Target: a toxin from Pseudomonadota.

Target sequence: MARKLIRWSPEKDRNLRSDPGRLGIGLRDCARVIIAGQILADIPNPNYPNQRMFVIAIRDYAFAVPYIEENGSIFLKTAFPSRKLTAIYLRRQ

Starting nanobody, numbered sequentially along the chain: QLQLVESGGGLVQAGGSMRLSCAASRNIKRIFMGWHRQAPGKQRELVAKIFLIIANYADSVKGRFTISRDNTKNTVYLQMNSLKVEDTAVYYCAAAETLSTELYWGQGTQVTVSS

Backbone model:
């Protein structure tokens, strides 16, 4: 039985993937990037002081992924692309 | 600043095991930590990295090496099993802060695997 290091709500994942503003990207996609170690940054969540956000890259956009730590695992709350974070972490010359 | 001091290197026979330690001068909970190595005449290469509970490995060491950390001791470990002569290198502890592009390096510890 495989232990999951990164967890999320399957319902939230489905809702995000169906949202046209998220490019078909859900939490399982974010989790794949995170578990592969492709984390651009770990920053405070300005709207929820007890939460932090991963910054990751998907399809040339930076996504913020708010999360909480749960007794030996990481629970992903939601995900959204950010133009500001894209400029900071994925700027092209 | 962040200072890193490696220890635990030395001489070991092929097939043997060794554990490296990297003590950091401050809290490492939200710092990207890793081990790199440089064999003579080669470029320094990533061996393993860890952030929070997420660990990743170079293909050449998967299944043989384990990176771990103890946040209460500000220390990162590299457990090296089934060592091969080609694992011979200077091993460096490295750190990157999440909001910075600066890398911090230790001075390195020699690992020599004899046949």
């Amino acid at each position: 039985m495989a232990r999951k290091l990164i967890r999320w709500s399957p319902e939230k994942d489905r809702n995000l993937r169906s949202d046209p503003g998220r490019l078909g990207i859900g939490l399982r996609d974010c989790a794949r990037v995170i578990i592969a170690g492709q984390i651009l940054a770990d920053i405070p969540n300005p709207n929820y002081p007890n939460q932090r956000m991963f910054v990751i890259a998907i399809r040339d956009y930076a996504f913020a992924v708010p999360y909480i730590e749960e007794n030996g695992s990481i629970f992903l709350k939601t995900a959204f692309p950010s133009r500001k974070l894209t400029a900071i972490y994925l700027r092209r010359q | 600043q962040l200072q890193l001091v490696e220890s635990g290197g030395g001489l070991v026979q092929a097939g043997g095991s060794m554990r490296l330690s990297c003590a950091a001068s401050r809290n490492i909970k939200r710092i990207f930590m890793g081990w790199h190595r440089q064999a003579p005449g080669k470029q320094r290469e990533l061996v393993a990295k860890i952030f929070l509970i997420i660990a990743n490995y170079a293909d050449s060491v998967k299944g043989r090496f384990t990176i771990s950390r103890d946040n209460t001791k500000n220390t990162v470990y590299l457990q090296m099993n089934s060592l091969k002569v080609e694992d011979t290198a200077v091993y460096y502890c490295a750190a990157a802060e999440t909001l910075s592009t600066e890398l911090y390096w230790g001075q390195g510890t020699q690992v020599t695997v004899s046949s």

All structures, and all verdicts on whether a substitution strengthens, weakens or preserves binding, are computed rather than measured.

## Round 1: R30D

With R30D in CDR1, the nanobody is predicted to bind far more weakly. The arginine forms salt bridges with target D42 and E69, hydrogen-bonds to Y67 and lies against R52 despite their like charge. The variant cannot be placed reliably, but aspartate would presumably be repelled by the acidic pair. The starting design remains the reference, the best so far on which each round builds.

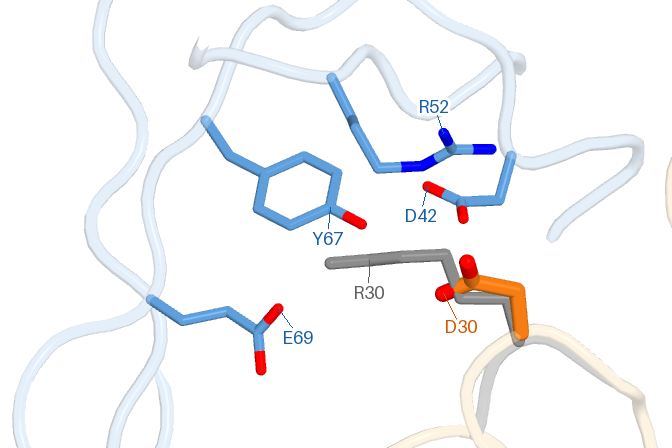
R30D laid onto the reference pose, with the old side chain gray, the new one orange, and target D42, R52, Y67 and E69 blue. The close-ups each come from a single predicted structure, whose polar contacts are dashed; a bond that most other predictions lack is treated as absent in the text.

## Round 2: R30Y

R30Y sends computed binding sharply down, and the reference stays. Again no trustworthy pose emerges. Tyrosine is large and can hydrogen-bond, but it cannot form salt bridges with target D42 and E69, which suggests that losing the positive charge is costly even without reversing it.

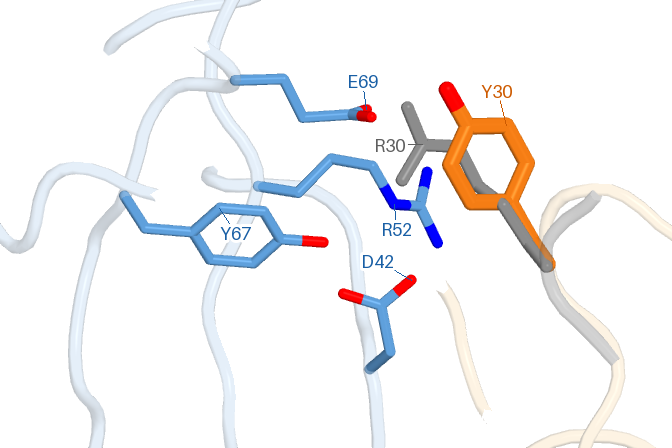
R30Y laid onto the reference pose, beside target D42, R52, Y67 and E69.

## Round 3: F51Y

F51Y in CDR2 is predicted to stabilize the complex and becomes the reference. Phenylalanine rests against target D42 and F54. Tyrosine stays against D42 and adds a hydrogen bond to it, though the F54 contact is absent in this model. A ring beside a carboxylate probably benefits from carrying a hydroxyl donor.

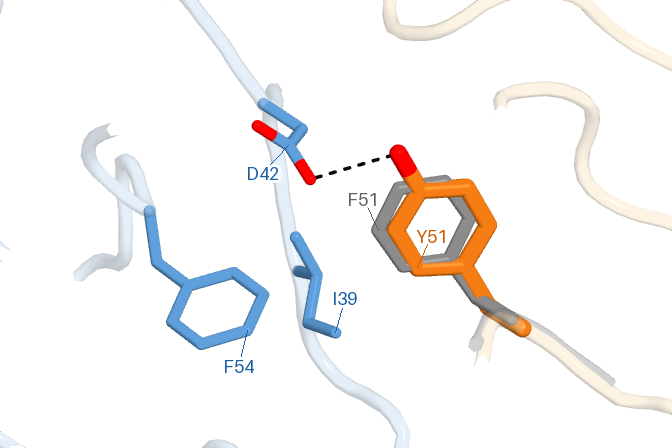
F51Y with target I39, D42 and F54.

## Round 4: K49Q

Predicted binding is weaker with K49Q in CDR2, so lysine stays. It touches target G37 and hydrogen-bonds to its backbone. The variant adopts a different pose, in which glutamine meets target L5, I6 and I35 and bonds to the I6 backbone. The lysine may help hold the more favorable orientation.

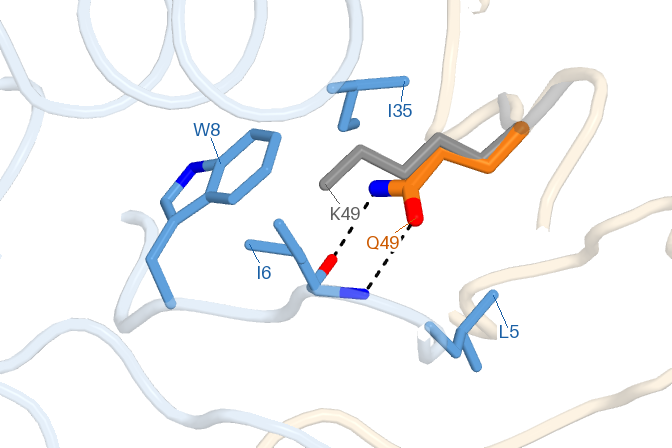
K49Q, with the old binder laid onto the new pose, near target L5, I6, W8 and I35.

## Round 5: A96R

Computed binding goes up with A96R in CDR3, and the substitution is carried forward. Alanine has no lasting contact, whereas arginine reaches the backbone of target I39 and L40 and donates hydrogen bonds. Elsewhere, binder F32 gains contact with target A41, binder T98 pairs backbone to backbone with target D42, and binder T101 meets target R92. The long side chain seems to help seat the loop.

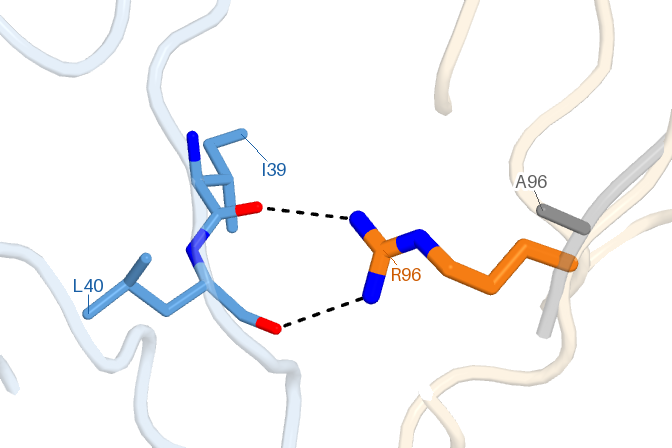
A96R with target I39 and L40.

## Round 6: T98S and T101Q

Carrying T98S and T101Q in CDR3, the nanobody is predicted to bind more tightly and becomes the reference. Serine keeps threonine's packing and hydrogen bonds with target D42 and adds a bond to target R52. Position 101 trades its contacts with target R92 for a hydrogen bond to the Y89 backbone. The backbone of binder L99 also bonds to Y89, while binder F32 leaves target A41. Neither substitution can be credited alone.

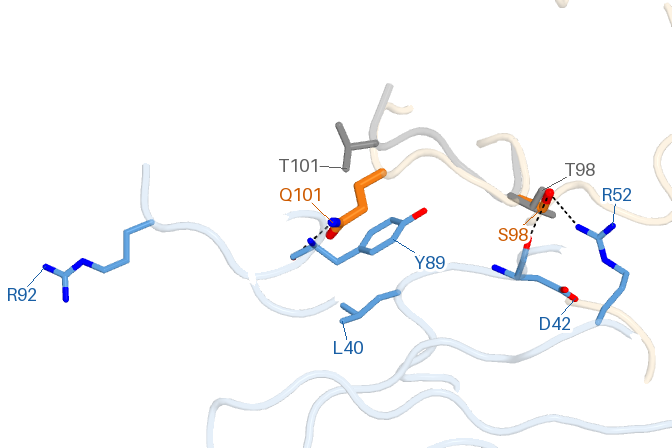
T98S and T101Q with target L40, D42, R52, Y89 and R92.

## Round 7: S100Y

S100Y is predicted to destabilize the complex and is dropped. Serine only grazes target L40. Tyrosine lies against target Y89, and binder L99 picks up L40. However, binder R96 loses its bonds to target I39 and L40, and binder S98 its backbone pairing with target D42. Accommodating the ring apparently shifts CDR3 away from more valuable contacts.

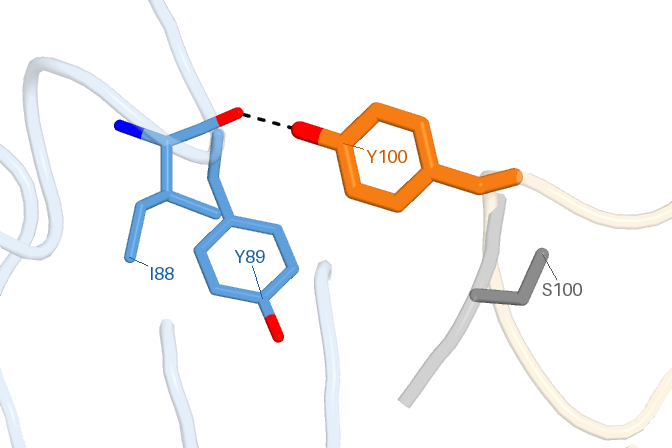
S100Y with target I88 and Y89.

## Round 8: K29G

K29G in CDR1 leaves predicted binding about the same, and the reference keeps lysine. Glycine gives up a salt bridge with target E69 and makes no stable contact in its place. That bridge seems to add little, perhaps because binder R30 already engages E69.

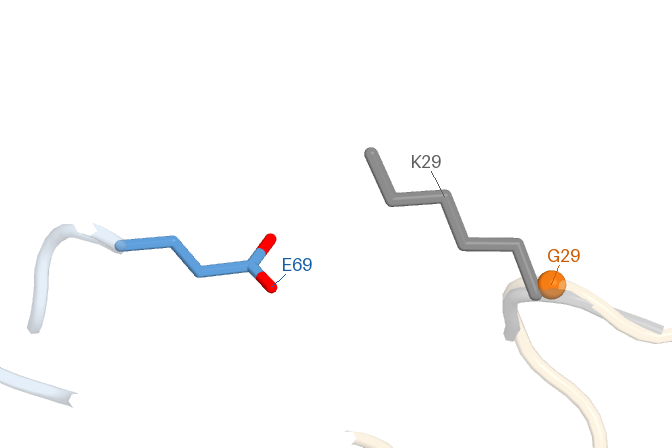
K29G with target E69.

## Round 9: Q101A

Computed binding goes down with Q101A, so glutamine is retained. Alanine loses the hydrogen bond to the target Y89 backbone. Although binder L99 gains contact with target L40, binder R96 releases target I39 and L40, and binder S98 loses its backbone pairing with target D42. Glutamine may therefore steady the whole loop.

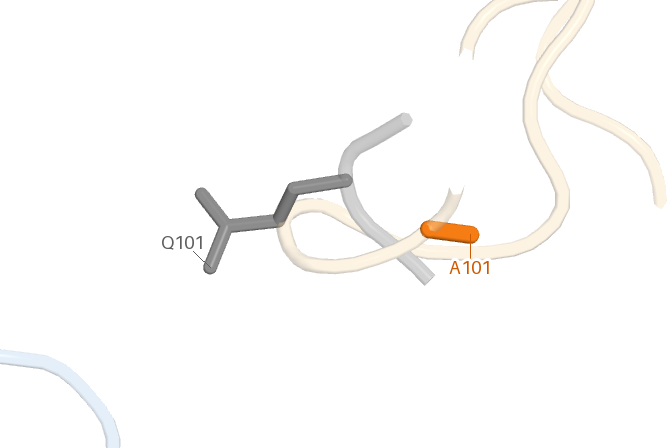
Q101A, with the old binder laid onto the new pose and no target residue close enough to draw.

## Round 10: R30P

Predicted binding is much weaker with R30P, and the reference is unchanged. The variant has no dependable pose. Proline offers neither the charge for target D42 and E69 nor a donor for Y67, and its rigid ring could also distort CDR1.

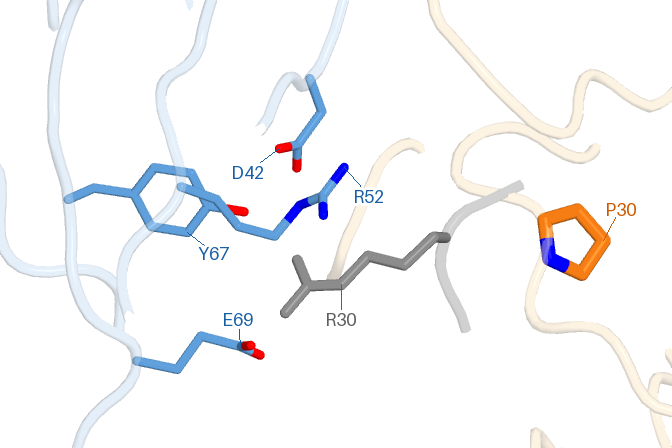
R30P laid onto the reference pose, near target D42, R52, Y67 and E69.

## Round 11: S98E

S98E is predicted to destabilize the complex greatly and is set aside. Glutamate forms a salt bridge with target R52 and still touches D42, but serine's hydrogen bonds to the D42 backbone disappear. The longer, acidic side chain probably fits poorly beside that aspartate, and the new bridge does not compensate.

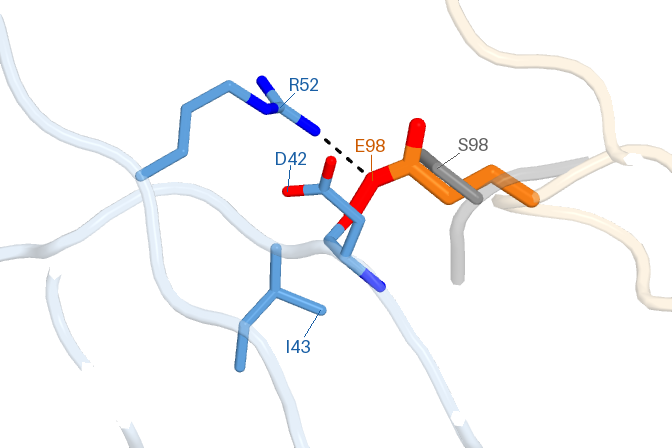
S98E with target D42, I43 and R52.

## Round 12: S98A

With S98A, computed binding holds roughly level, and serine stays in the reference. Alanine keeps the packing and backbone pairing with target D42 but lacks the hydroxyl's bonds to D42 and R52. Binder F32 and Q101 gain packing against target A41 and Y89, respectively, while binder L99 loses its bond to Y89. Small size appears to matter more here than the hydroxyl.

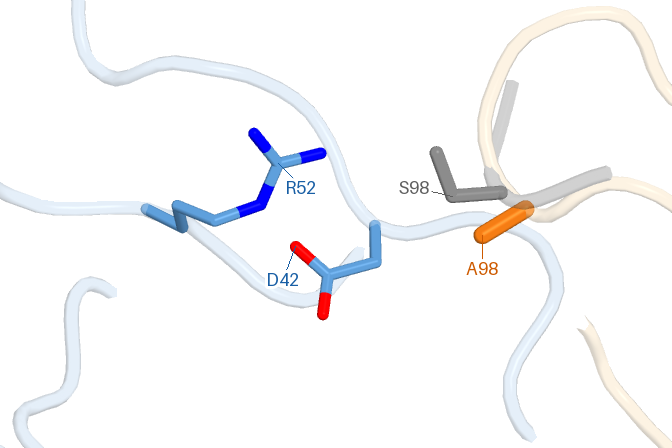
S98A with target D42 and R52.

## Round 13: Y51N

The Y51N variant is predicted to bind far more weakly and is not kept. In the reference, tyrosine hydrogen-bonds to target D42 and rests against D42 and F54. The variant's pose is uncertain, but asparagine likely lacks the reach and broad surface that either aromatic residue supplies.

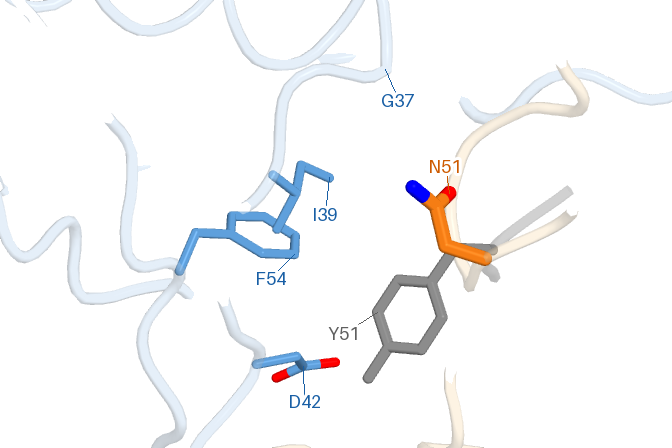
Y51N with target G37, I39, D42 and F54.

## Round 14: I53V and L99G

Together, I53V in CDR2 and L99G in CDR3 leave predicted binding essentially unchanged, and neither is adopted. Valine keeps target L5 and I74, exchanging S73 for G72. Glycine gives up leucine's contacts with target I43 and Y89 but pairs with the L40 backbone. Binder S98 loses its packing and backbone pairing with target D42, and its bond to R52. The contacts do not readily explain why these losses cost so little.

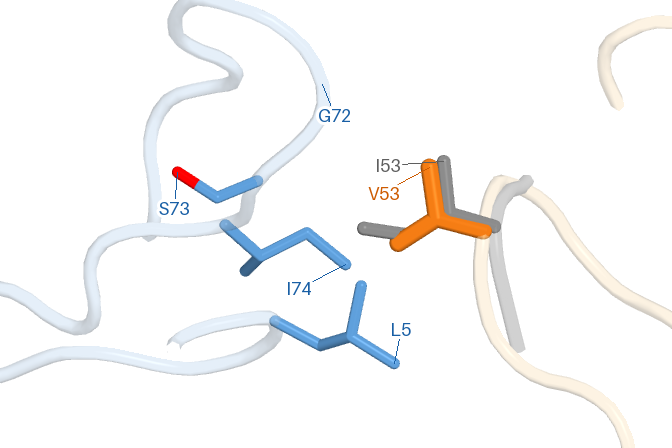
I53V with target L5, G72, S73 and I74.

## Round 15: R30L

Computed binding falls steeply with R30L, so arginine remains. No reliable pose is found. Leucine could mimic arginine's hydrocarbon stem but not its charged tip, supporting the inference that the polar contacts with target D42, Y67 and E69 are what count.

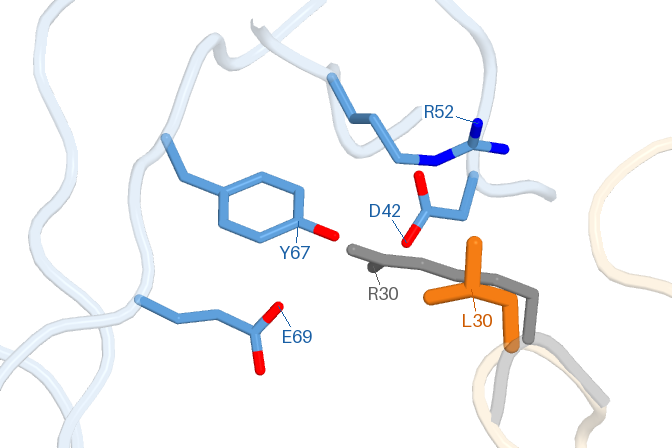
R30L laid onto the reference pose, with target D42, R52, Y67 and E69.

## Round 16: I54L

The I54L variant is predicted to bind about as tightly as the reference, which stays. Isoleucine sits against target I34, I35 and I74, and leucine against I6 and I74. Binder L52 also loses contact with I74. This hydrophobic patch seems to accept either shape.

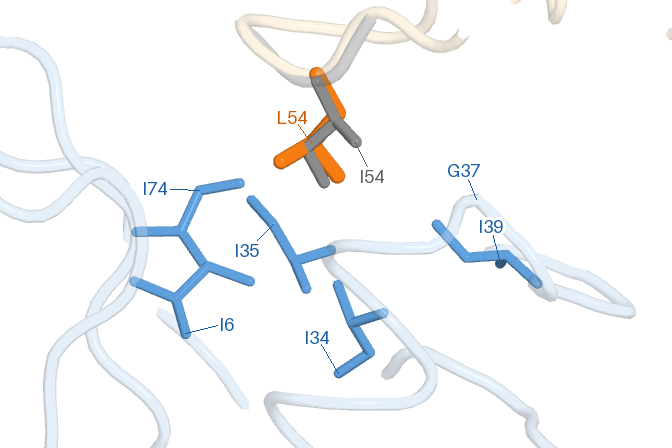
I54L with target I6, I34, I35, G37, I39 and I74.

## Round 17: F32Q and S98D

Combining F32Q in CDR1 with S98D makes predicted binding weaker, and both are dropped. Phenylalanine touches target I39 and serine engages D42 and R52, but neither replacement holds a contact. Binder Y51 leaves target F54 and binder R96 loses its backbone partners, although binder L99 gains target I39 and A41. Lost aromatic packing and an acid near D42 are both plausible causes, and they cannot be separated here.

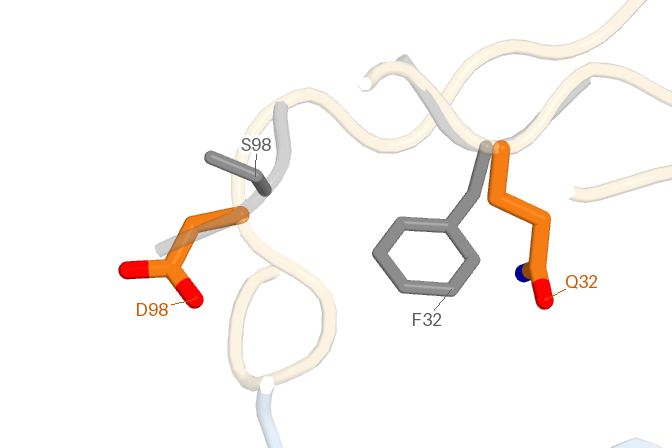
F32Q and S98D, with the old binder laid onto the new pose and no target residue near enough to draw.

## Round 18: S98R and L99Y

S98R with L99Y is predicted to destabilize the complex, so the reference stands. Arginine keeps the packing and backbone pairing with target D42 but puts a positive charge beside target R52, where serine makes a hydrogen bond. Tyrosine only brushes target A41, I43 and Y89, losing leucine's firmer contacts. Repulsion, looser packing or both may be responsible.

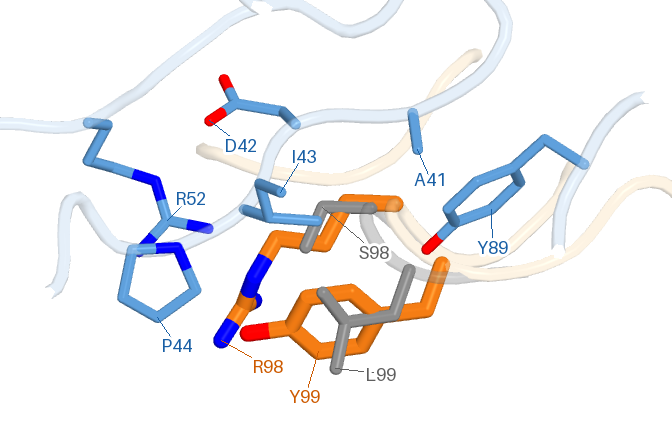
S98R and L99Y with target A41, D42, I43, P44, R52 and Y89.

## Round 19: I53L

I53L makes little difference to computed binding and is not carried forward. Leucine keeps target L5 and touches G72 instead of S73 and I74. As with valine, the position appears to tolerate a different aliphatic shape.

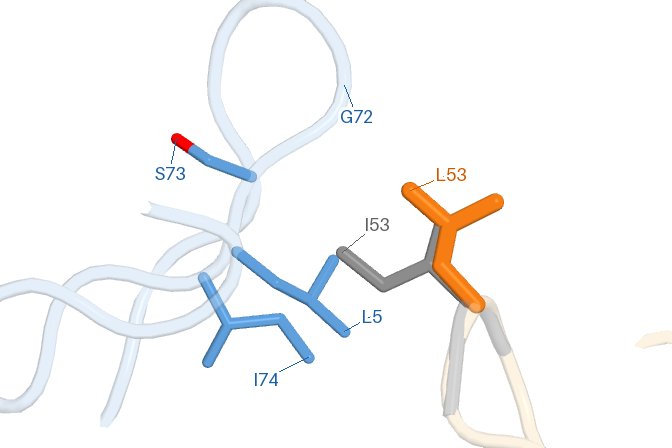
I53L with target L5, G72, S73 and I74.

## The best design and what the predictions favor

The best design is the reference from round 6, carrying F51Y, A96R, T98S and T101Q. It is predicted to bind far more tightly than the start, with a confidently modelled interface.

Final sequence: QLQLVESGGGLVQAGGSMRLSCAASRNIKRIFMGWHRQAPGKQRELVAKIYLIIANYADSVKGRFTISRDNTKNTVYLQMNSLKVEDTAVYYCAARESLSQELYWGQGTQVTVSS

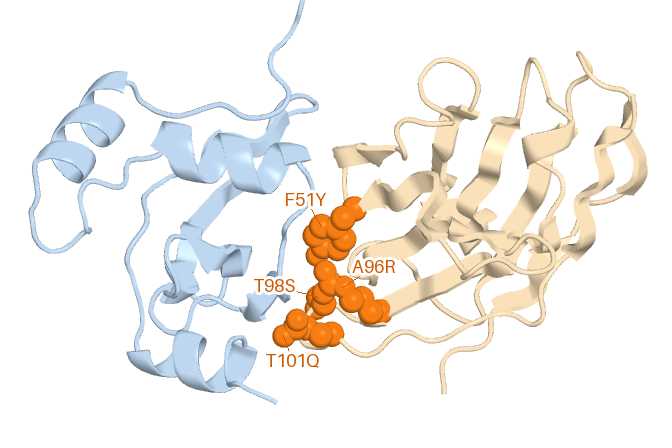
The whole final complex, with the target pale blue, the binder pale orange and the side chains that differ from the start as orange spheres.

The predictions favor a binder organized around target D42. Arginine at binder position 30 bridges D42 and E69, and tyrosine at 51 supplies both an aromatic face and a donor for D42. Position 98 is best kept small, as serine or alanine, close against the D42 backbone.

Exposed target backbone is best met by long hydrogen-bond donors: binder K49 for target G37, binder R96 for target I39 and L40, and binder Q101 for target Y89. Aliphatic residues at binder positions 52 to 54 cover the hydrophobic surface around target I74, with some freedom of shape at 53 and 54. Binder K29 appears dispensable.

The predictions argue against replacing binder R30, removing the ring at 51, shortening 101 to alanine, adding a bulky ring at 100 or placing a charge at 98. In these models, a new contact in CDR3 does not pay when it displaces R96 from the target backbone.